The target was a peptidase from Pseudomonadota.

Target sequence: MIKSFAHKGLQAFFERGTKAGIRPDHAAKLGRLLARLDVATCDRDMNVPGWGLHPLTGDLKDHWAVSVNGNWRMTFTFEGTDAVLVDYMDYH

Starting minibinder: MKNVEERLKPFTKEQQEIFLKLLLIALEDIKKDPEAFEMYKEIMEKEGGEPMAKLFEKVIKEELQ

The predicted pose of the binder on its target:
């Protein structure tokens, strides 16, 4: 289950469906990523063709990224079977 | 959605929960974007194998006719 967010706009989108804190053209993809992540129990459950699951390094060691659109990614880490610190960012 | 819970009985509790949670989301998504169907079917196959993927396909076809 998703237990925490680092991005408040993404949290509002997940919890209430409000799009003000995300790019509206990302809503469909973010919805799919979040739906899968909420039922996932480990990072490997996010290994869906086309999502580009990969580990992050440095300050985000033990975090993972999947592609939203272009340079935009959704990132997360797992504490046990729960996804935490779910974030959404432009990698420019 | 008639008798979906009955048709899920051969699956584990965890698989049933995943199926039901994703089914409602998938119905709305596939209605707007039919190409999303293959992505959800693949998730179902990873979670419950071909039997779960086939059930998902049947239910989607029944609901979106």
């Amino acid at each position: 289950m998703i237990k925490s967010f680092a991005h408040k706009g993404l949290q509002a989108f997940f919890e209430r469906g409000t799009k003000a804190g995300i790019r509206p053209d990302h809503a469909a993809k973010l919805g799919r990523l979040l739906a899968r992540l909420d039922v996932a129990t480990c990072d490997r459950d996010m290994n869906v063709p086309g999502w580009g699951l990969h580990p992050l390094t440095g300050d985000l060691k033990d975090h993972w990224a999947v592609s939203v659109n272009g340079n935009w990614r959704m990132t997360f880490t797992f504490e046990g079977t729960d996804a935490v610190l779910v974030d959404y960012m432009d990698y420019h | 959605m008639k008798n979906v819970e009955e048709r899920l009985k051969p699956f584990t509790k965890e698989q049933q929960e995943i199926f039901l949670k994703l089914l409602l989301i998938a119905l709305e998504d596939i209605k707007k974007d039919p190409e999303a169907f293959e992505m959800y079917k693949e998730i179902m196959e990873k979670e419950g194998g071909e039997p779960m993927a086939k059930l998902f396909e049947k239910v989607i076809k029944e609901e979106l006719q």

Every structure and outcome here was computed, and none was confirmed by experiment.

## Mutant 1

After Lys21→Leu + Ile25→Phe + Asp33→Ala, predicted binding deteriorated sharply. In the starting binder, Lys21 had grazed target Val39, Ile25 had rested on target Ala35, and Asp33 had formed a salt bridge with target Arg32. The mutant could not be placed reliably, so its contacts were unknown. A bulky ring and a lost charge pair were both plausible causes. The starting sequence remained the working design.

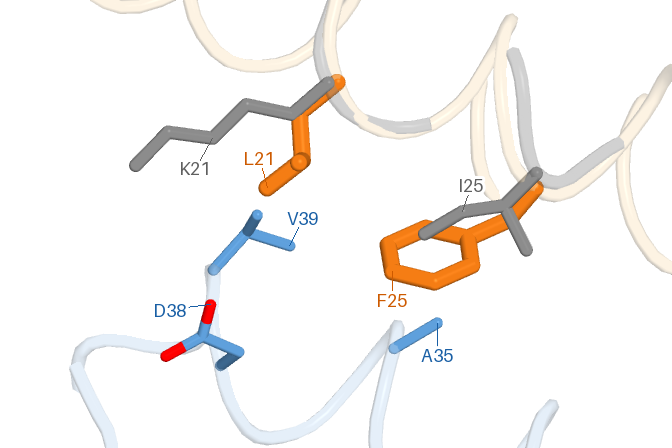
Ile25→Phe and Lys21→Leu are overlaid on the earlier pose near target Ala35, Asp38 and Val39, with old side chains gray, new ones orange and target residues blue. Throughout, dashed lines are the polar contacts of just the one model drawn; some don't hold up in repeat predictions, and the text doesn't count them.

## Mutant 2

Carrying Asp33→Ser + Tyr40→Phe, the binder was predicted to bind far worse than the working design. Serine removed the loop charge that had paired with target Arg32, while phenylalanine took the hydroxyl off a ring that only brushed that arginine. No dependable pose emerged. Losing the salt bridge seemed the likelier cause, though the edits were not tested separately.

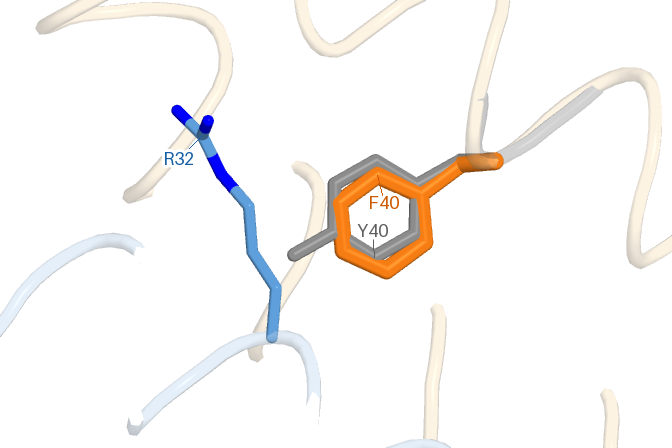
Tyr40→Phe is overlaid on the earlier pose beside target Arg32.

## Mutant 3

Owing to Leu22→Met + Ala36→Tyr + Glu47→Tyr, the modelled complex weakened greatly. Binder Leu22 had covered target Ala35 and Val39, and binder Glu47 had paired with target Arg36. Binder Ala36 had sat at the fringe of target Arg32, where a tyrosine may have lacked room. With the mutant's placement uncertain, the cause stayed open.

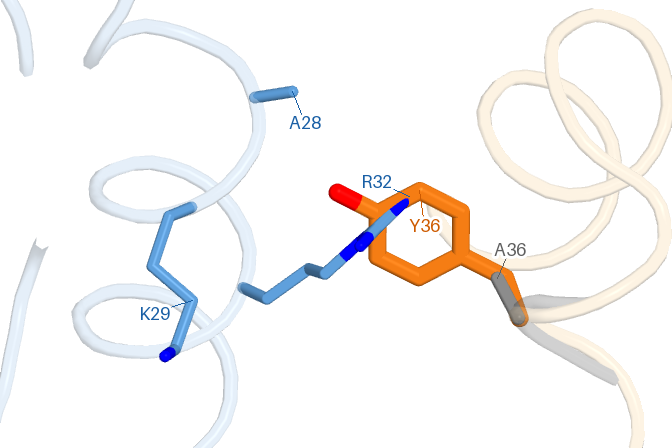
Ala36→Tyr is overlaid on the earlier pose near target Ala28, Lys29 and Arg32.

## Mutant 4

With Ile18→Ser + Leu24→Arg + Lys46→Leu, the binder ranked far above the working design in predicted binding. Where Ile18 had leaned on target Val39, Ser18 hydrogen-bonded to target Asp38. Leu24 had lacked a steady partner, but Arg24 reached the backbone of target Phe14 and Glu15 and lay against target Arg16; arginine's long side chain is well suited to donating hydrogen bonds to exposed carbonyls. Lys46 had only skimmed target Asn47, whereas Leu46 gave target Val39 a nonpolar neighbour.

The whole binder also shifted. Its Lys21 and Ile25 settled on target Phe14 and its Glu14 met target Met1, while its third helix left target Pro49 and Trp51. No single edit could take the credit, and all three entered the working design.

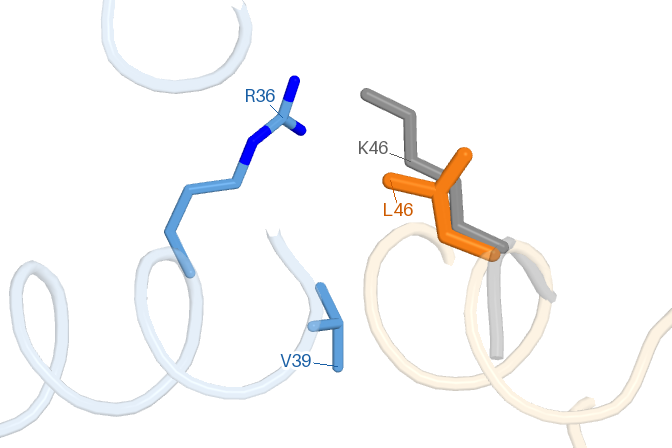
Lys46→Leu is shown near target Arg36 and Val39, with the old binder laid onto the new pose.

## Mutant 5

The set Lys21→Arg + Leu46→Lys + Glu47→His underperformed the working design in the prediction. Arg21 kept the contact with target Phe14 and added a salt bridge to target Asp38, and His47 touched target Val39 as glutamate had. Lys46, however, gave up leucine's packing on target Val39 and put a positive charge beside target Arg36. That probably outweighed the new bridge.

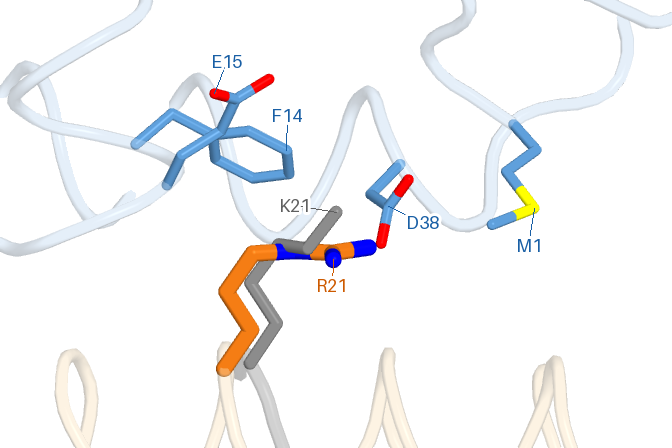
Lys21→Arg is shown among target Met1, Phe14, Glu15 and Asp38.

## Mutant 6

After Asp29→Pro + Ile43→Val, computed binding fell steeply, and no trustworthy pose remained. Binder Asp29 had formed a salt bridge with target Arg32, and binder Ile43 had nestled against target Ala35, Arg36 and Val39. Valine trimmed only one carbon, whereas proline removed a charge and tends to disrupt helices, making it the stronger suspect.

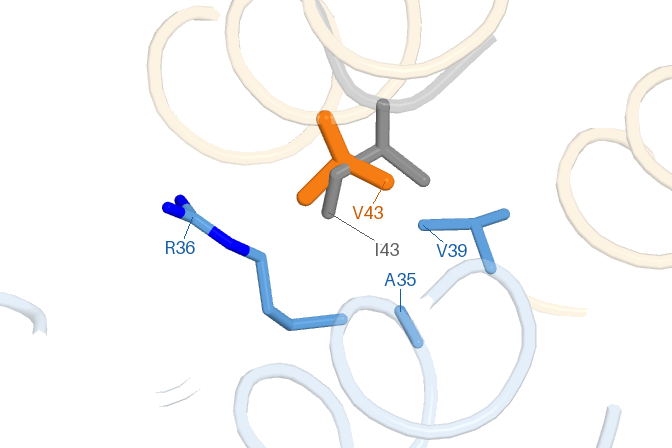
Ile43→Val is shown against target Ala35, Arg36 and Val39.

## Mutant 7

Carrying Lys21→Leu + Leu46→Asp, the binder was expected to bind much worse than the working design. Lys21 had lain against target Phe14, and Leu46 against target Val39. The mutant's position was too uncertain to read contacts from, but a charged aspartate would plausibly be a poor replacement for leucine on a nonpolar patch.

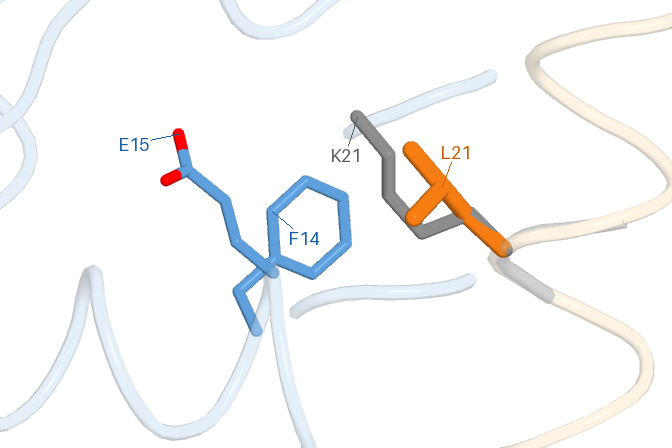
Lys21→Leu is overlaid on the earlier pose near target Phe14 and Glu15.

## Mutant 8

Owing to Glu14→Asp + Leu22→His, the predicted complex became far weaker. The shorter Asp14 lost touch with target Met1, and His22 met target Arg36 instead of Ala35. The pose shifted: binder Lys21 gained a salt bridge to target Asp38, but binder Ser18, Ile25 and Tyr40 lost their holds on target Asp38, Phe14 and Ala35, respectively. Perhaps the polar ring fitted poorly where leucine had been.

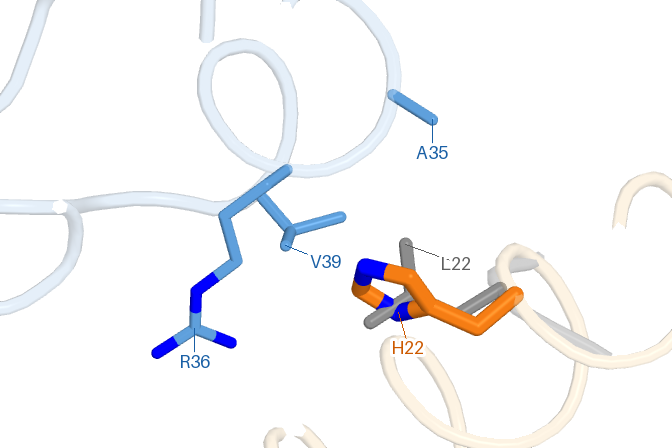
Leu22→His is shown near target Ala35, Arg36 and Val39, with the old binder laid onto the new pose.

## Mutant 9

With Glu28→Asp + Ile43→Leu + Glu47→Gly, the binder ranked above the working design in modelled binding. Asp28 lost glutamate's salt bridge to target Lys19, Gly47 nearly let go of target Val39, and Leu43 kept isoleucine's partners, target Ala35, Arg36 and Val39. Those changes did not explain the gain. It may have arisen elsewhere, since binder Leu22 now reached target Phe14 and Asp38, and binder Arg24 bonded to the backbone of target Phe13. This became the working design.

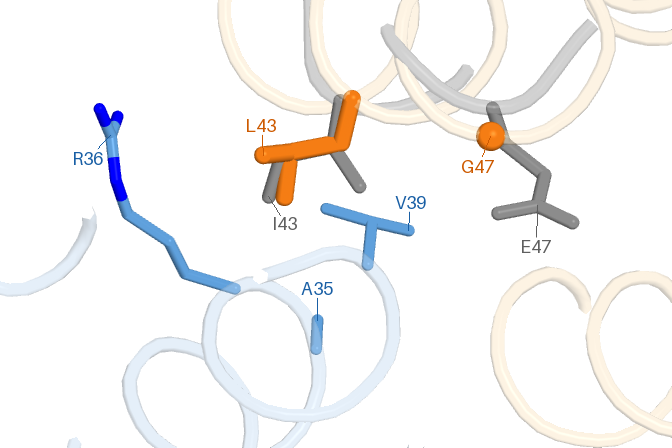
Ile43→Leu and Glu47→Gly are shown beside target Ala35, Arg36 and Val39.

## Mutant 10

The combination Glu17→Gly + Lys21→Arg + Leu43→Val roughly matched the working design in predicted binding. Position 17 had no steady target contact either way, and Val43 touched the same patch as leucine. Arg21 stayed on target Phe14 and again paired with target Asp38, but binder Leu22 slipped off target Phe14, and binder Arg24 lost target Phe13 and Arg16. Gains and losses may have cancelled, and the edits were not kept.

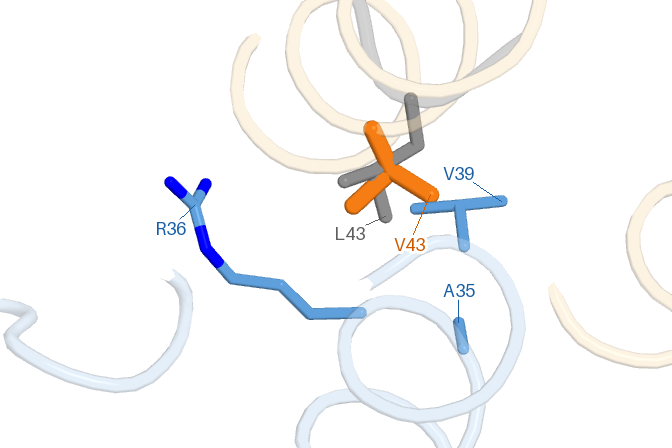
Leu43→Val is shown against target Ala35, Arg36 and Val39.

## Mutant 11

After Leu22→Ile + Leu43→Ile, predicted binding improved. Both edits moved a branch in the side chain while preserving its size and nonpolar character. Ile22 kept target Ala35 but dropped target Phe14 and Asp38, and Ile43 retained target Ala35, Arg36 and Val39. Binder Leu46 spread onto target Arg36 and Asp45, while binder Arg24 released target Phe13 and Gly17. A better fit of shapes was a reasonable inference, and both edits joined the working design.

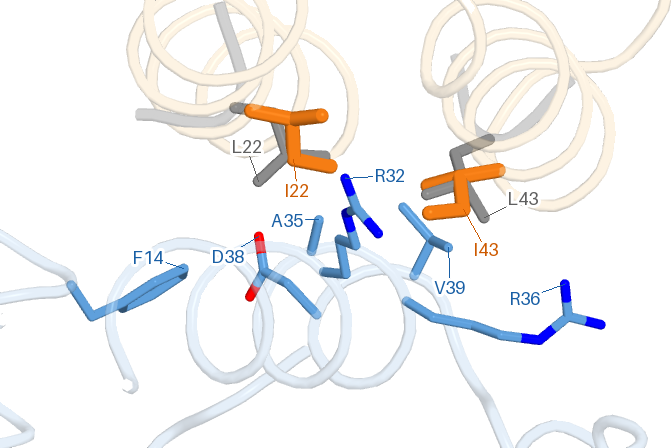
Leu43→Ile and Leu22→Ile are shown with target Phe14, Arg32, Ala35, Arg36, Asp38 and Val39.

## Mutant 12

Carrying Glu17→Phe + Ile25→Gln, the binder was computed to bind worse than the working design. Glu17 had scarcely reached target Met1, and Phe17 found no lasting partner. Ile25 had spanned target Phe14 and Gly31; Gln25 hydrogen-bonded to that glycine's backbone but left the aromatic ring. Binder Glu14, Ser18 and Arg24 also lost polar links. The new bond apparently could not repay those losses.

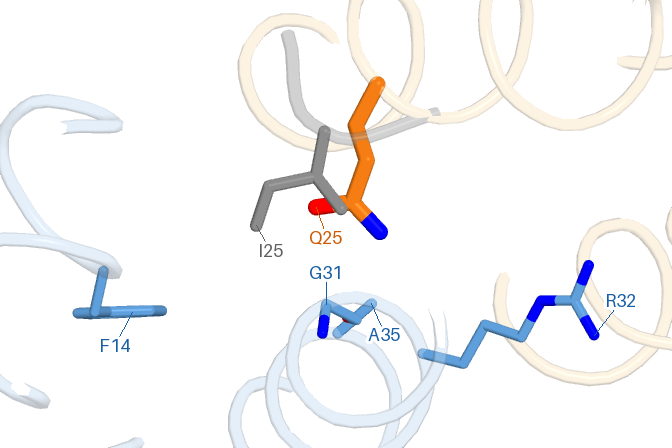
Ile25→Gln is shown among target Phe14, Gly31, Arg32 and Ala35.

## Mutant 13

Owing to Ser18→Lys + Asp33→Gln, the modelled complex weakened. Lys18 replaced serine's hydrogen bond to target Asp38 with one to that residue's backbone and lay against target Met1, while binder Glu14 lost its salt bridge to target Lys3. Gln33 reduced the charge pair with target Arg32 to a hydrogen bond. Poorer charge pairing at either site could have been responsible.

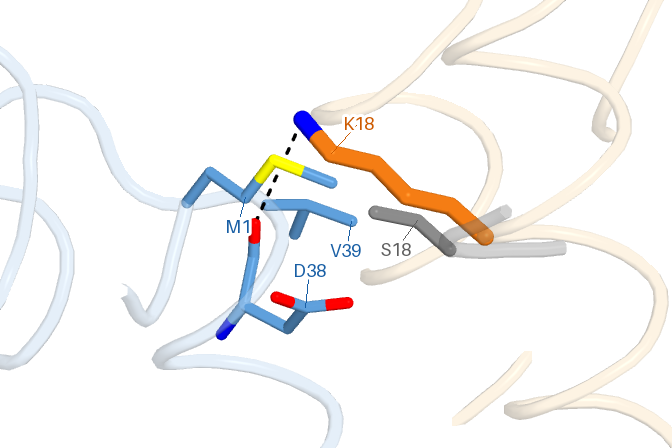
Ser18→Lys is shown near target Met1, Asp38 and Val39.

## Mutant 14

With Glu6→Gly + Glu14→Asp + Gly47→Leu, the binder ranked about level with the working design in predicted binding. Position 6, in the first helix, made no steady target contact. Asp14 still touched target Met1 but lost the bridge to target Lys3. Leu47 restored packing on target Val39, while binder Leu46 withdrew from target Arg36 and Asp45. The trade seemed even, and the working design stood.

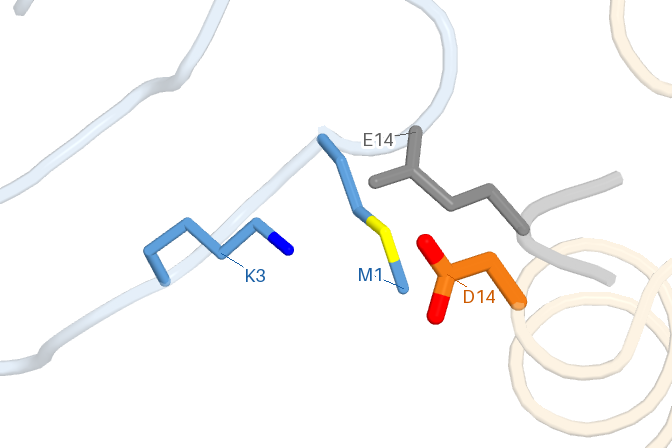
Glu14→Asp is shown beside target Met1 and Lys3.

## Mutant 15

The set Glu17→Leu + Asp33→Leu + Ile43→Arg fell far short of the working design in the prediction. Leu17 found no partner, and Leu33 forfeited the salt bridge to target Arg32. Arg43 left target Arg36, bonded to the backbone of target Ala35 and paired with target Asp38. Those bonds looked attractive, but fitting a large charged group where isoleucine had packed may have been costly, as may the lost loop charge.

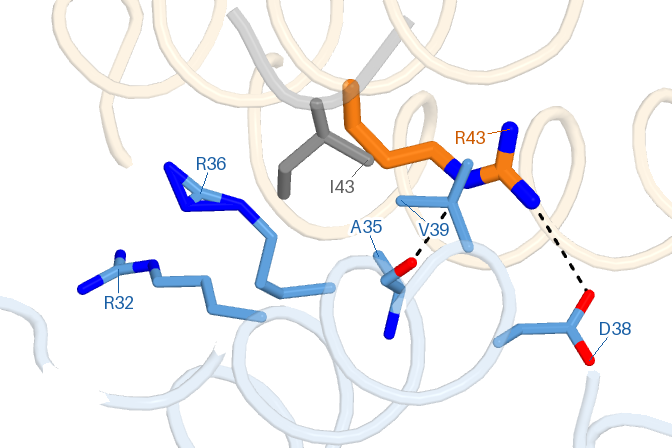
Ile43→Arg is shown among target Arg32, Ala35, Arg36, Asp38 and Val39.

## Mutant 16

After Ile25→Tyr + Asp33→Glu + Leu46→Ser, computed binding deteriorated greatly. Tyr25 still touched target Phe14 and Gly31, and Glu33 preserved the bridge to target Arg32. The clearest change was at binder position 46, where packing across target Arg36, Val39 and Asp45 gave way to a hydrogen bond to that arginine. This again pointed to leucine's value, although tyrosine's bulk could have contributed.

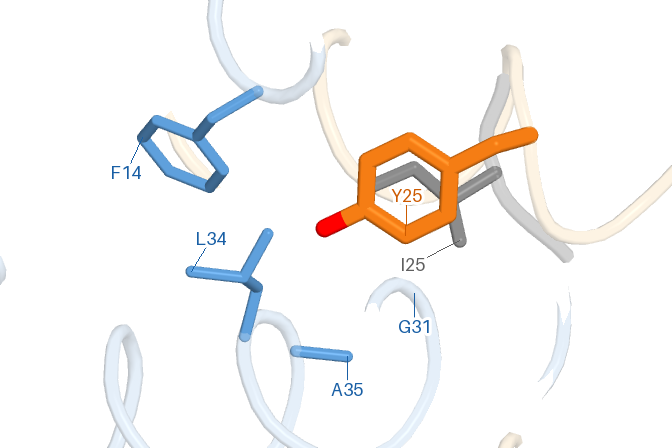
Ile25→Tyr is shown with target Phe14, Gly31, Leu34 and Ala35.

## Mutant 17

Carrying Glu14→Asp + Lys21→Asp + Arg24→Met, the binder was predicted to bind far worse than the working design. Asp14 retained target Met1 and Lys3. Asp21 stayed on target Phe14 but brought a negative charge close to target Asp38. Met24, lacking arginine's side-chain donors, lost both the bond to target Phe14's backbone and the contact with target Arg16. Repulsion and lost anchoring were the likely costs.

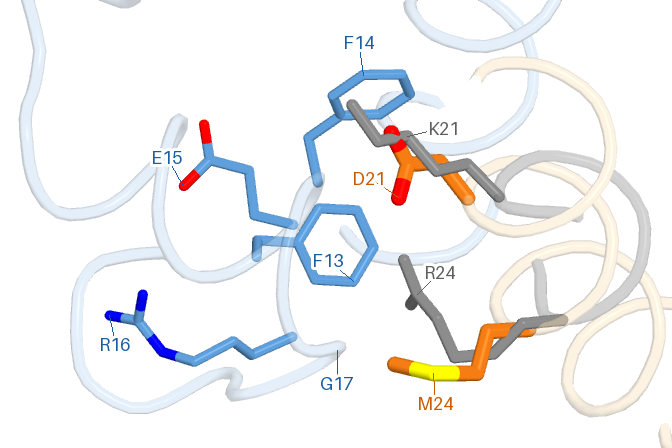
Arg24→Met and Lys21→Asp are shown along target Phe13 through Gly17.

## Mutant 18

Owing to Ile22→Val + Arg24→Val + Tyr40→Ala, the predicted complex weakened. Each side chain shrank. Val22 hardly reached target Ala35, Val24 kept target Arg16 but lost the backbone bond to target Phe14, and Ala40 abandoned tyrosine's contacts with target Arg32 and Ala35. Binder Ile25 picked up target Phe13, Leu34 and Ala35, apparently without making up the difference.

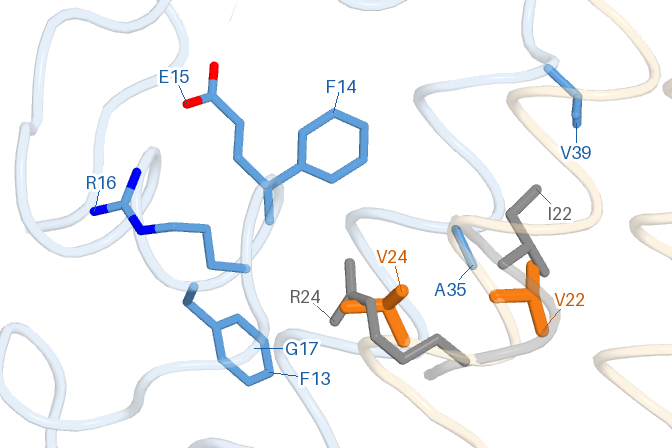
Arg24→Val and Ile22→Val are shown with target Phe13 through Gly17, Ala35 and Val39.

## The design and its target

The best design overall was mutant 11, which ranked far above the start in predicted binding. Its net edits were Ile18→Ser + Leu22→Ile + Leu24→Arg + Glu28→Asp + Lys46→Leu + Glu47→Gly, with position 43 back at isoleucine.

Final sequence: MKNVEERLKPFTKEQQESFLKILRIALDDIKKDPEAFEMYKEIMELGGGEPMAKLFEKVIKEELQ

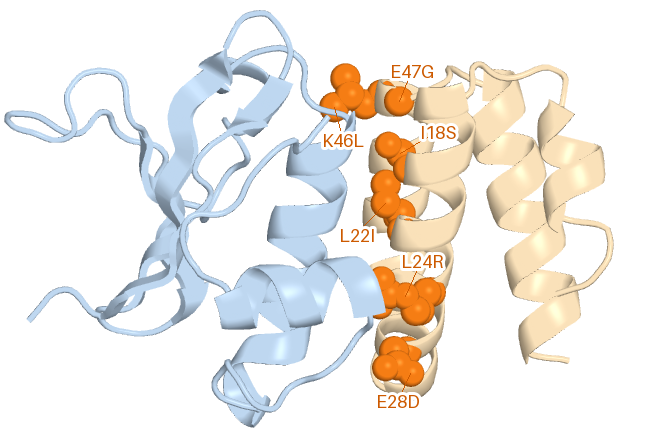
The whole final complex is shown with the target pale blue, the binder pale orange and side chains that differ from the start as orange spheres.

The predictions favored an interface carried by the binder's second and third helices, although grouped edits left each position's preference an inference. Its centre was aliphatic: Ile22 on target Ala35, Ile25 on target Phe14 and Gly31, and Ile43 and Leu46 across target Arg36 and Val39. Position 43 also accommodated leucine or valine. Binder Met39 and Tyr40 added packing on target Arg32.

Around that centre, the predictions favored acidic Asp29 and Asp33 facing target Arg32, an acid at position 14 near target Met1 and Lys3, and a small hydrogen-bonding Ser18 beside target Asp38. At target Phe14, they favored a long basic side chain at binder position 21 for packing and Arg24 for bonding to the backbone.

They disfavored designs that put charge at binder position 43, polar side chains at 22, 25 or 46, aromatic bulk at 25, an acid at 21 or proline at 29, and those that gave up Arg24 or Asp33. A new hydrogen bond or salt bridge often failed to help when the central nonpolar packing was sacrificed along with it.